# Designing a minibinder against a bacterial 4Fe-4S ferredoxin-type protein

The target is a 4Fe-4S ferredoxin-type domain-containing protein from Bacteria; the sequence here may be one domain of it. Such domains typically use cysteines to hold iron-sulfur clusters that carry electrons.

Target sequence: MGIEKIDYQRCNGCLQCWDTCPMDVIRVLGKTVYLAYPEDCMCCYLCELACPNDAIYVSPKRTKSKPLPW

The binder is a 92-residue helical minibinder.

Starting design: SRIDRIIRIIEEMIDILEEIAEDVGMERKVRNFRKNYLKVKKKAKEEGLEELAENMAINAAWFGKELIVETGGKYEEQERRMKKLVRELGLN

In silico complex, binder last:
Amino acid sequence: MGIEKIDYQRCNGCLQCWDTCPMDVIRVLGKTVYLAYPEDCMCCYLCELACPNDAIYVSPKRTKSKPLPW
Amino acid sequence: SRIDRIIRIIEEMIDILEEIAEDVGMERKVRNFRKNYLKVKKKAKEEGLEELAENMAINAAWFGKELIVETGGKYEEQERRMKKLVRELGLN
Repeated sequence: MGIEKIDYQRCNGCLQCWDTCPMDVIRVLGKTVYLAYPEDCMCCYLCELACPNDAIYVSPKRTKSKPLPW
Repeated sequence: SRIDRIIRIIEEMIDILEEIAEDVGMERKVRNFRKNYLKVKKKAKEEGLEELAENMAINAAWFGKELIVETGGKYEEQERRMKKLVRELGLN
């Protein structure tokens, strides 16, 4: 679960979702964001809440446990 | 409450990120992280979402680890403070 989709009809290419995510979940090709490693999503909603056009949906359910950094 | 405790921990983590940010060229990214975190904080508190607060704290901890690794060991005190905060989350 975690980040499930990007609605490209709503997306304006501002890159705020990519910029706010500290994990390597979202990547950029030109002005287009895409889900590169959605399995690394921490379900923190940063990207969804940063998007000005409501283009991102994050599911609250985890698909796997998340390791702590230390 | 548990959410309030986790929020305090996240905010201490973000303070540490801000201490390191200039040296790694990440001032804008850390500023944006705090800005968007405030939106997550509001959601977690209003909806009583303890798991969201936990996920946000884990995310802040990973951000801190990445910044500290970028410095090549220059910020050992900040690393010790981050480790303590991760332990305080009680998720191990």

The target site combines short helical stretches (D19, T20, L46, L49, A50) with loops (P22, M23, M42 to Y45, P60, R62) and a C-terminal tail, P67 to W70. Much of it is greasy, with charge at D19 and R62.

Three binder helices face this site. In helix 2, R28 forms a salt bridge with target D19, while F33 and V40 cover target L46 and its neighbors. Helix 3 crosses the cysteine loop and the tail. Helix 4 closes over target W70.

Each candidate carries one substitution in the working design, which changes only when a candidate is predicted to bind better. All structures and binding outcomes here are computed estimates, and only experiments could confirm them.

## 1. A61->G

With A61->G, the candidate likely ranks below the working design as a binder, so A61 stays. This helix 3 residue rests its small side chain against target P69. Glycine has no side chain to offer there, which probably weakens the contact. The model gives no dependable placement for the variant, so its new contacts cannot be read.

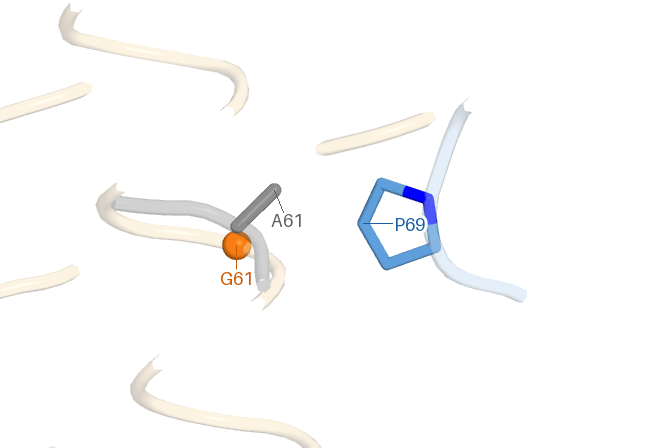
Close-up of binder A61->G beside target P69, with the old side chain in gray, the new one in orange and the target residue in blue. In every panel, a dashed line is a polar contact in that particular model; a bond that most other predictions lack is treated as absent in the text.

## 2. L52->Q

If L52->Q is made, binding to the target is likely to be poorer, and the working design keeps L52. In helix 3, leucine lies against target C44 and Y45. Glutamine is similar in length but polar, and probably suits this greasy contact less well. Its modelled position is too uncertain to show what it touches.

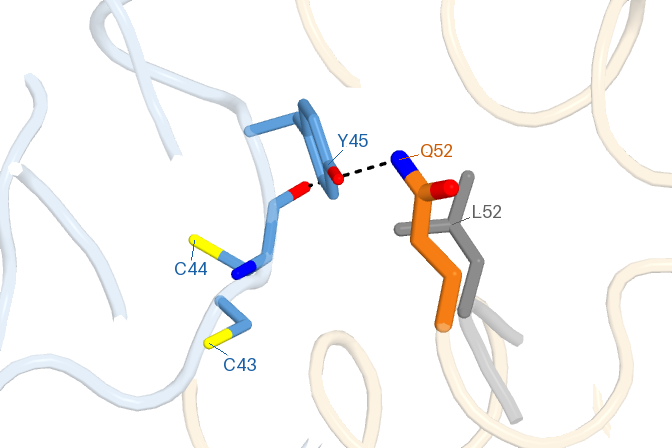
Close-up of binder L52->Q with target C43, C44 and Y45.

## 3. E51->Y

If we introduce E51->Y, what we can expect is looser binding, so E51 remains. The glutamate, in helix 3, forms a salt bridge with target R62. Tyrosine cannot carry that charge pairing, but without a trustworthy pose there is no telling what replaces it. The contacts alone do not explain the result.

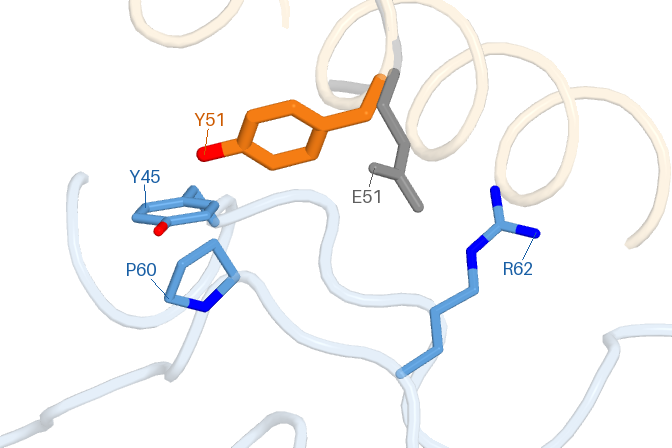
Binder E51->Y, laid onto the earlier design's pose, with target Y45, P60 and R62.

## 4. K29->S

With K29->S, the candidate likely ranks below the working design as a binder, and K29 is retained. This helix 2 lysine sits at the edge of the site, making only slight contact with target D19 and C21. Serine is much shorter and probably reaches less of the target. The model does not place the variant reliably.

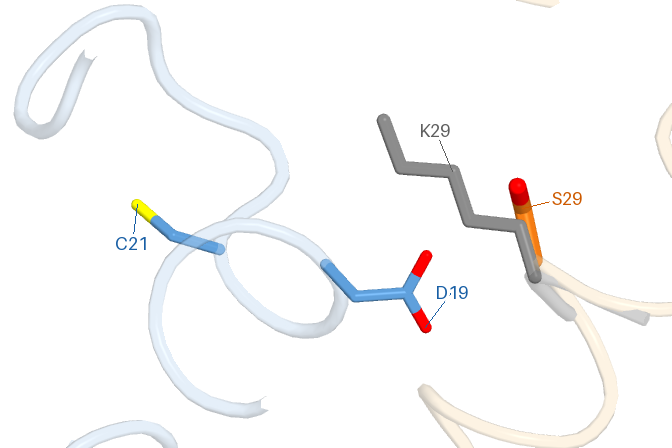
Binder K29->S, laid onto the earlier design's pose, with target D19 and C21.

## 5. N55->Y

If N55->Y is made, binding is likely to be poorer, so the working design keeps N55. From helix 3, the asparagine side chain hydrogen-bonds to the backbone of target M42 and C43, and also bonds with target R62. Tyrosine lacks the amide group that serves these partners, a likely reason for the drop. Its own contacts remain unresolved.

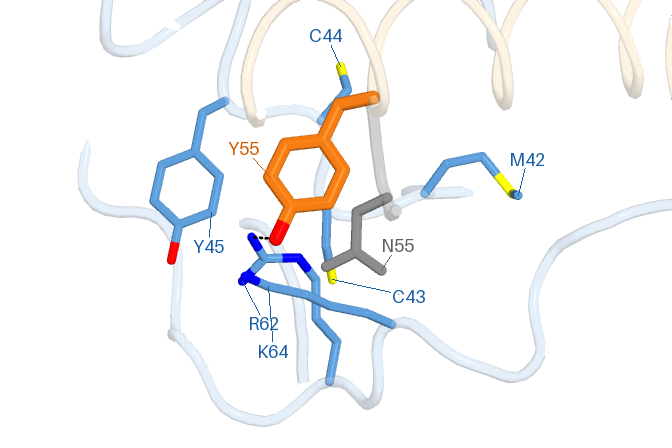
Close-up of binder N55->Y with target M42, C43, C44, Y45, R62 and K64.

## 6. G64->M

If we introduce G64->M, looser binding is the expected result, and G64 stays. This helix 3 glycine comes only marginally close to target W70. Methionine adds a long side chain where there was none, and its bulk may disturb the fit. With no firm pose, that remains a guess.

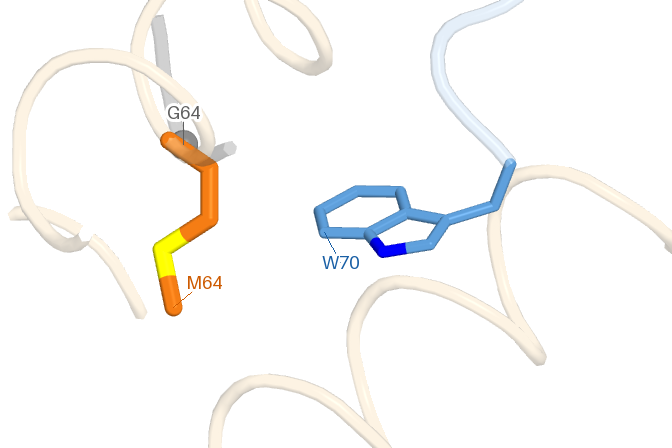
Binder G64->M, laid onto the earlier design's pose, with target W70.

## 7. F63->W

With F63->W, the candidate likely ranks below the working design as a binder, so F63 is kept. In helix 3, the phenylalanine ring sits against target P22. Tryptophan is also aromatic but larger, so size is the likelier problem. The prediction is too unsure of the variant's position to show a clash.

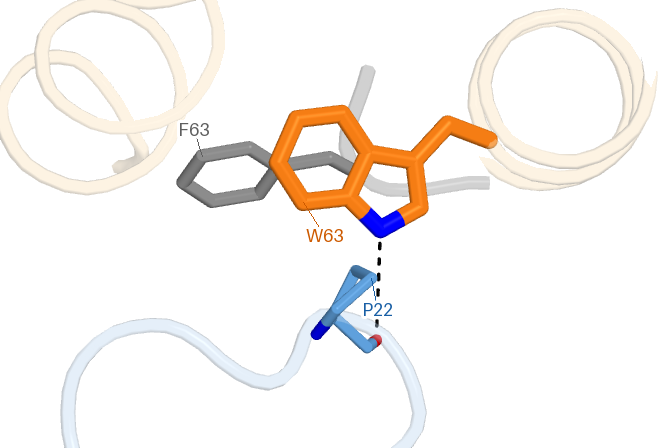
Close-up of binder F63->W with target P22.

## 8. E51->W

If E51->W is made, binding to the target is likely to be better, and W51 enters the working design. The salt bridge from E51 to target R62 disappears. In exchange, W51 lies against target C43, Y45 and P60, while binder N55 loses its packing on C43. The broad aromatic surface probably repays the lost charge pairing. Tyrosine at this position is predicted to be worse, so being aromatic is not enough by itself.

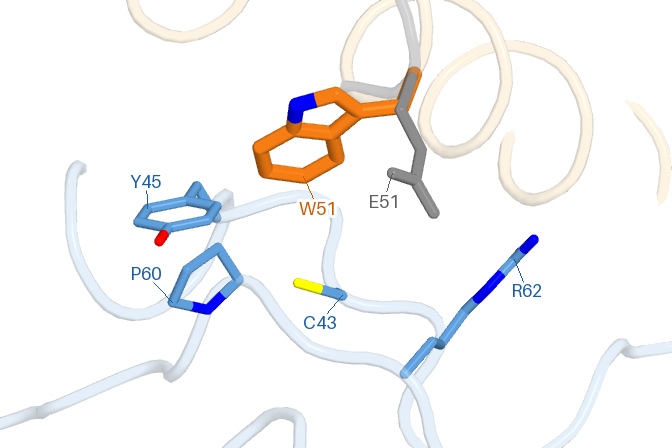
Close-up of binder E51->W with target C43, Y45, P60 and R62.

## 9. E79->S

If we introduce E79->S, what we should see is much looser binding, so E79 stays. In helix 4, the glutamate both hydrogen-bonds to target W70 and packs against it. Serine keeps only a faint touch, most likely because it is too short. Binder N55 regains packing on target C43, but that does not offset the predicted loss.

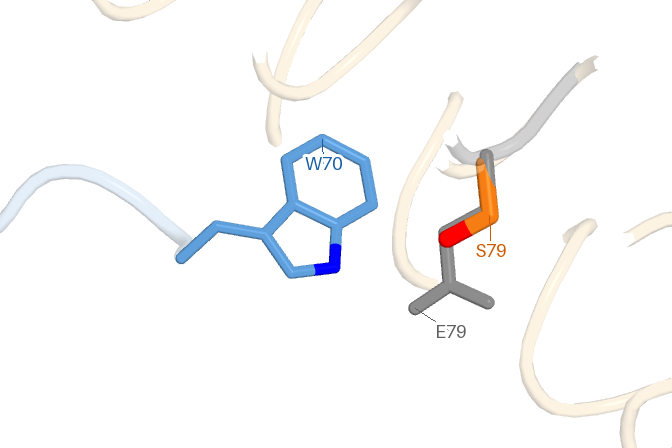
Close-up of binder E79->S with target W70.

## 10. K65->H

With K65->H, the candidate likely ranks far below the working design as a binder, and K65 is retained. The lysine's long chain lies along target P69 and W70 from helix 3. Histidine is shorter and carries a stiff ring, so it may follow that surface less closely. No clear pose is available to test this.

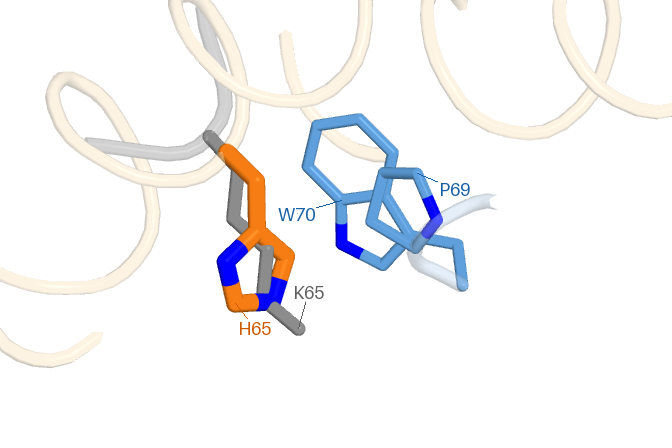
Close-up of binder K65->H with target P69 and W70.

## 11. V40->M

If V40->M is made, binding is likely to be much poorer, so V40 stays. This helix 2 valine is compact and packs on target L46 and L49. Methionine is equally at home among greasy residues but longer, which suggests a problem of shape rather than polarity. The variant's contacts cannot be determined with confidence.

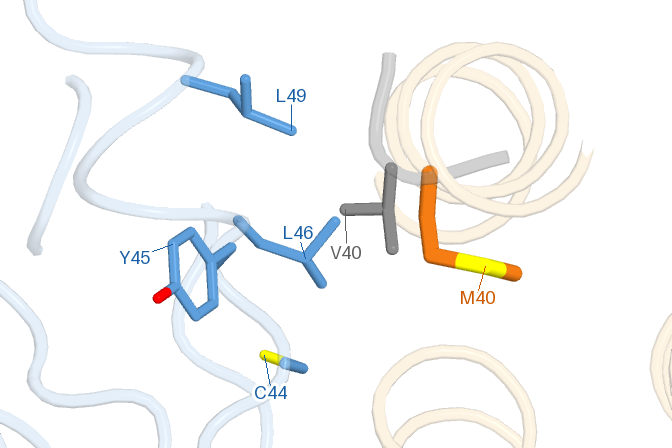
Close-up of binder V40->M with target C44, Y45, L46 and L49.

## 12. E66->M

If we introduce E66->M, tighter binding is the prediction, and M66 joins W51 in the working design. The helix 3 glutamate only grazes target P22, whereas methionine packs on it. An uncharged, greasy side chain probably suits proline better than an acid does. Elsewhere, binder K29 gains a hydrogen bond to the backbone of target D19, which may also contribute.

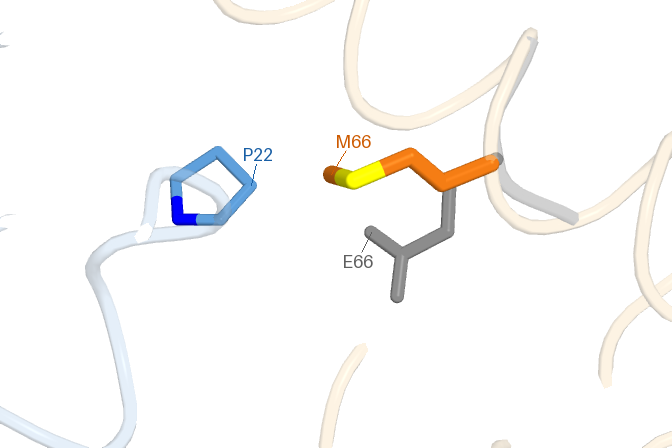
Close-up of binder E66->M with target P22.

## 13. F33->Y

With F33->Y, the candidate likely ranks above the working design as a binder, and Y33 is carried forward. Both rings pack on target P22 and L46 from helix 2. Tyrosine adds a hydroxyl, but no new contact is seen for it, and binder M66 loses its packing on P22. The listed contacts therefore do not explain the predicted gain.

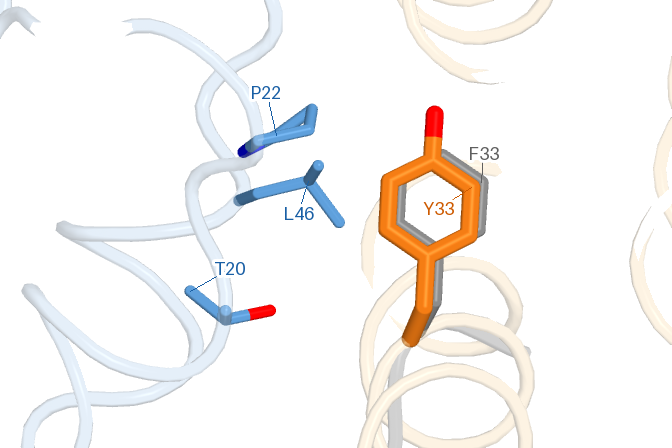
Close-up of binder F33->Y with target T20, P22 and L46.

## 14. N55->D

If N55->D is made, binding to the target is likely to be much poorer, so N55 stays. The asparagine still bonds to the backbone of target C43 and to target R62. Aspartate is almost the same size but negatively charged, and it lacks the amide, as tyrosine does. That amide is probably what this position needs, even with a positive R62 nearby. The variant's pose is not reliable.

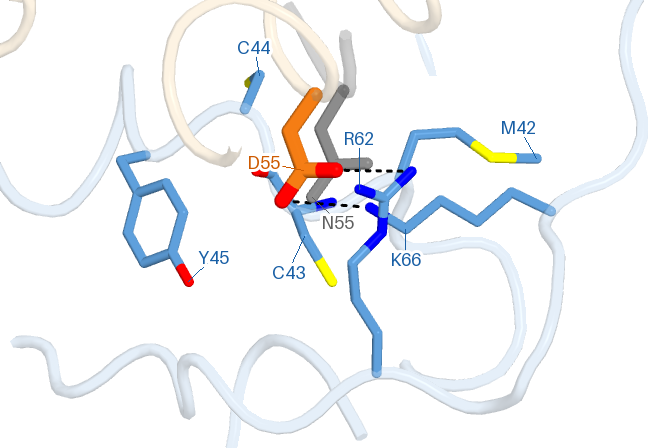
Close-up of binder N55->D with target M42, C43, C44, Y45, R62 and K66.

## 15. K65->E

If we introduce K65->E, what we will probably see is steady binding, with no gain to carry forward, so K65 remains. Glutamate keeps the packing on target P69 and W70 despite its opposite charge. Binder E79 loses its hydrogen bond to W70, yet the overall prediction barely moves. A positive charge at 65 therefore seems dispensable.

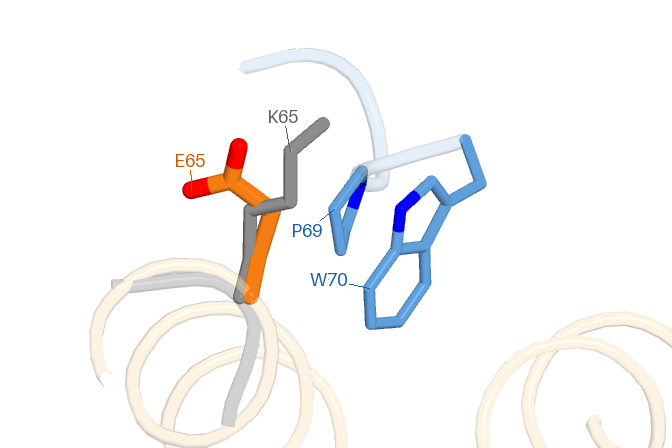
Close-up of binder K65->E with target P69 and W70.

## 16. K29->F

With K29->F, the candidate likely ranks alongside the working design as a binder, and K29 is kept. Lysine makes only light contact with target D19. Phenylalanine packs on D19 and P22, and binder M66 picks up target M23. These extra contacts bring no predicted advantage, perhaps because losing the lysine's charge beside acidic D19 offsets them.

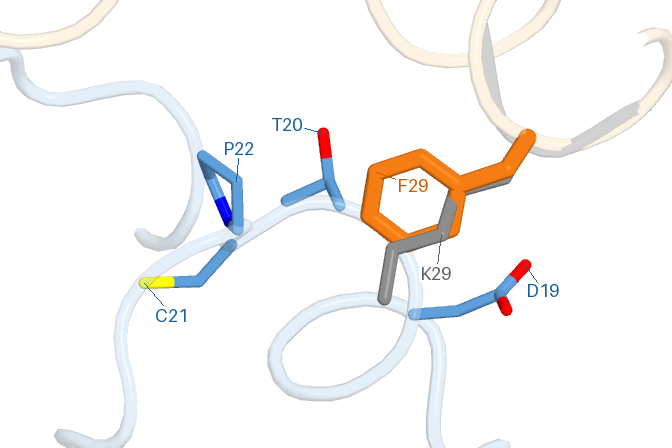
Close-up of binder K29->F with target D19, T20, C21 and P22.

## 17. K83->M

If K83->M is made, binding is likely to be comparable, so the working design keeps K83. Both side chains pack on target W70 from helix 4. They are similarly long and flexible, which probably matters more here than the lysine's charge.

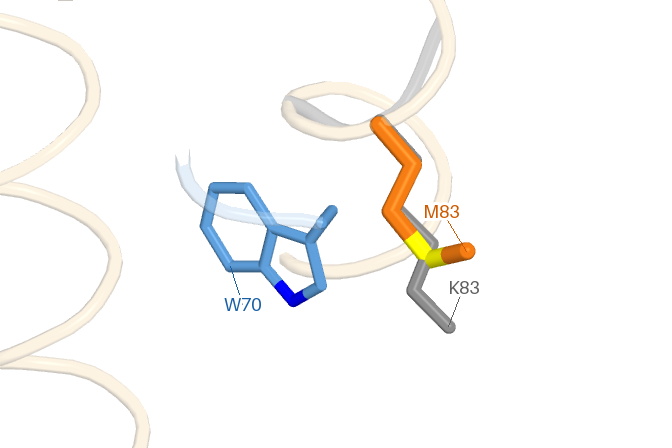
Close-up of binder K83->M with target W70.

## 18. Y37->V

If we introduce Y37->V, looser binding is expected, and Y37 stays. Either residue makes only slight contact with target L46. Around it, binder V40 and M56 gain packing on target C44 and L91 gains L68, while N36 loses A50. Since more packing is gained than lost, the contacts do not account for the predicted drop.

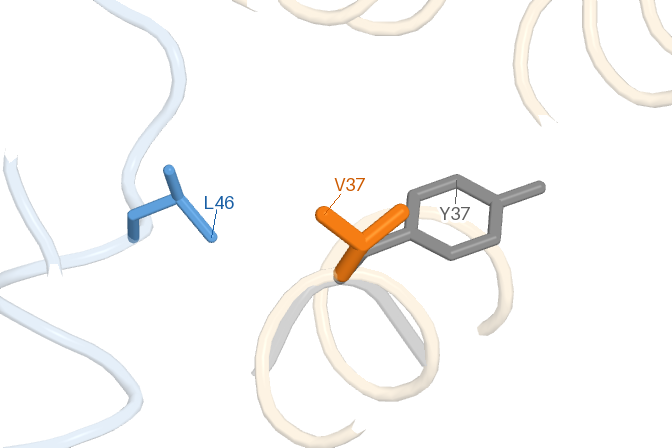
Close-up of binder Y37->V with target L46.

## The resulting design

The best design overall carries E51->W, E66->M and F33->Y, and is predicted to bind far better than the starting design.

Final design: SRIDRIIRIIEEMIDILEEIAEDVGMERKVRNYRKNYLKVKKKAKEEGLEWLAENMAINAAWFGKMLIVETGGKYEEQERRMKKLVRELGLN

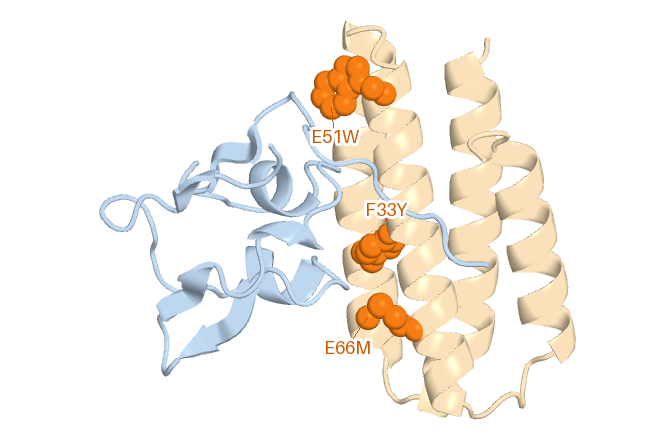
The whole final complex, with the target in pale blue, the binder in pale orange and the side chains that differ from the start as orange spheres.

## What this target wants from a binder

The predictions favor greasy, well-fitted cover over the middle of the site. Position 40 calls for compact valine against target L46 and L49, and position 52 for leucine rather than a polar side chain against C44 and Y45. Position 33 favors tyrosine over phenylalanine beside P22 and L46, though the reason is unclear.

Near the cysteine loop, position 55 needs asparagine, whose side chain bonds to the target's backbone and to R62; neither tyrosine nor aspartate substitutes for it. Position 51 favors tryptophan over R62's salt-bridge partner, glutamate, but tyrosine does not share that advantage.

At P22, position 63 prefers phenylalanine to the larger tryptophan. Position 66 favors methionine over glutamate, although its direct packing on P22 does not persist once Y33 is present.

The target's tail needs close cover. Position 61 favors alanine over glycine at P69, and position 79 needs glutamate's reach to W70. Positions 65 and 83 tolerate a change of charge when the side chain stays long and flexible, but histidine at 65 is strongly disfavored.

At the edges, position 29 accepts lysine or phenylalanine but not short serine. Positions 37 and 64 touch little, yet changing them is still predicted to cost binding. The main things to avoid are shortened side chains at W70, added bulk at tightly fitted positions, and loss of the amide at 55.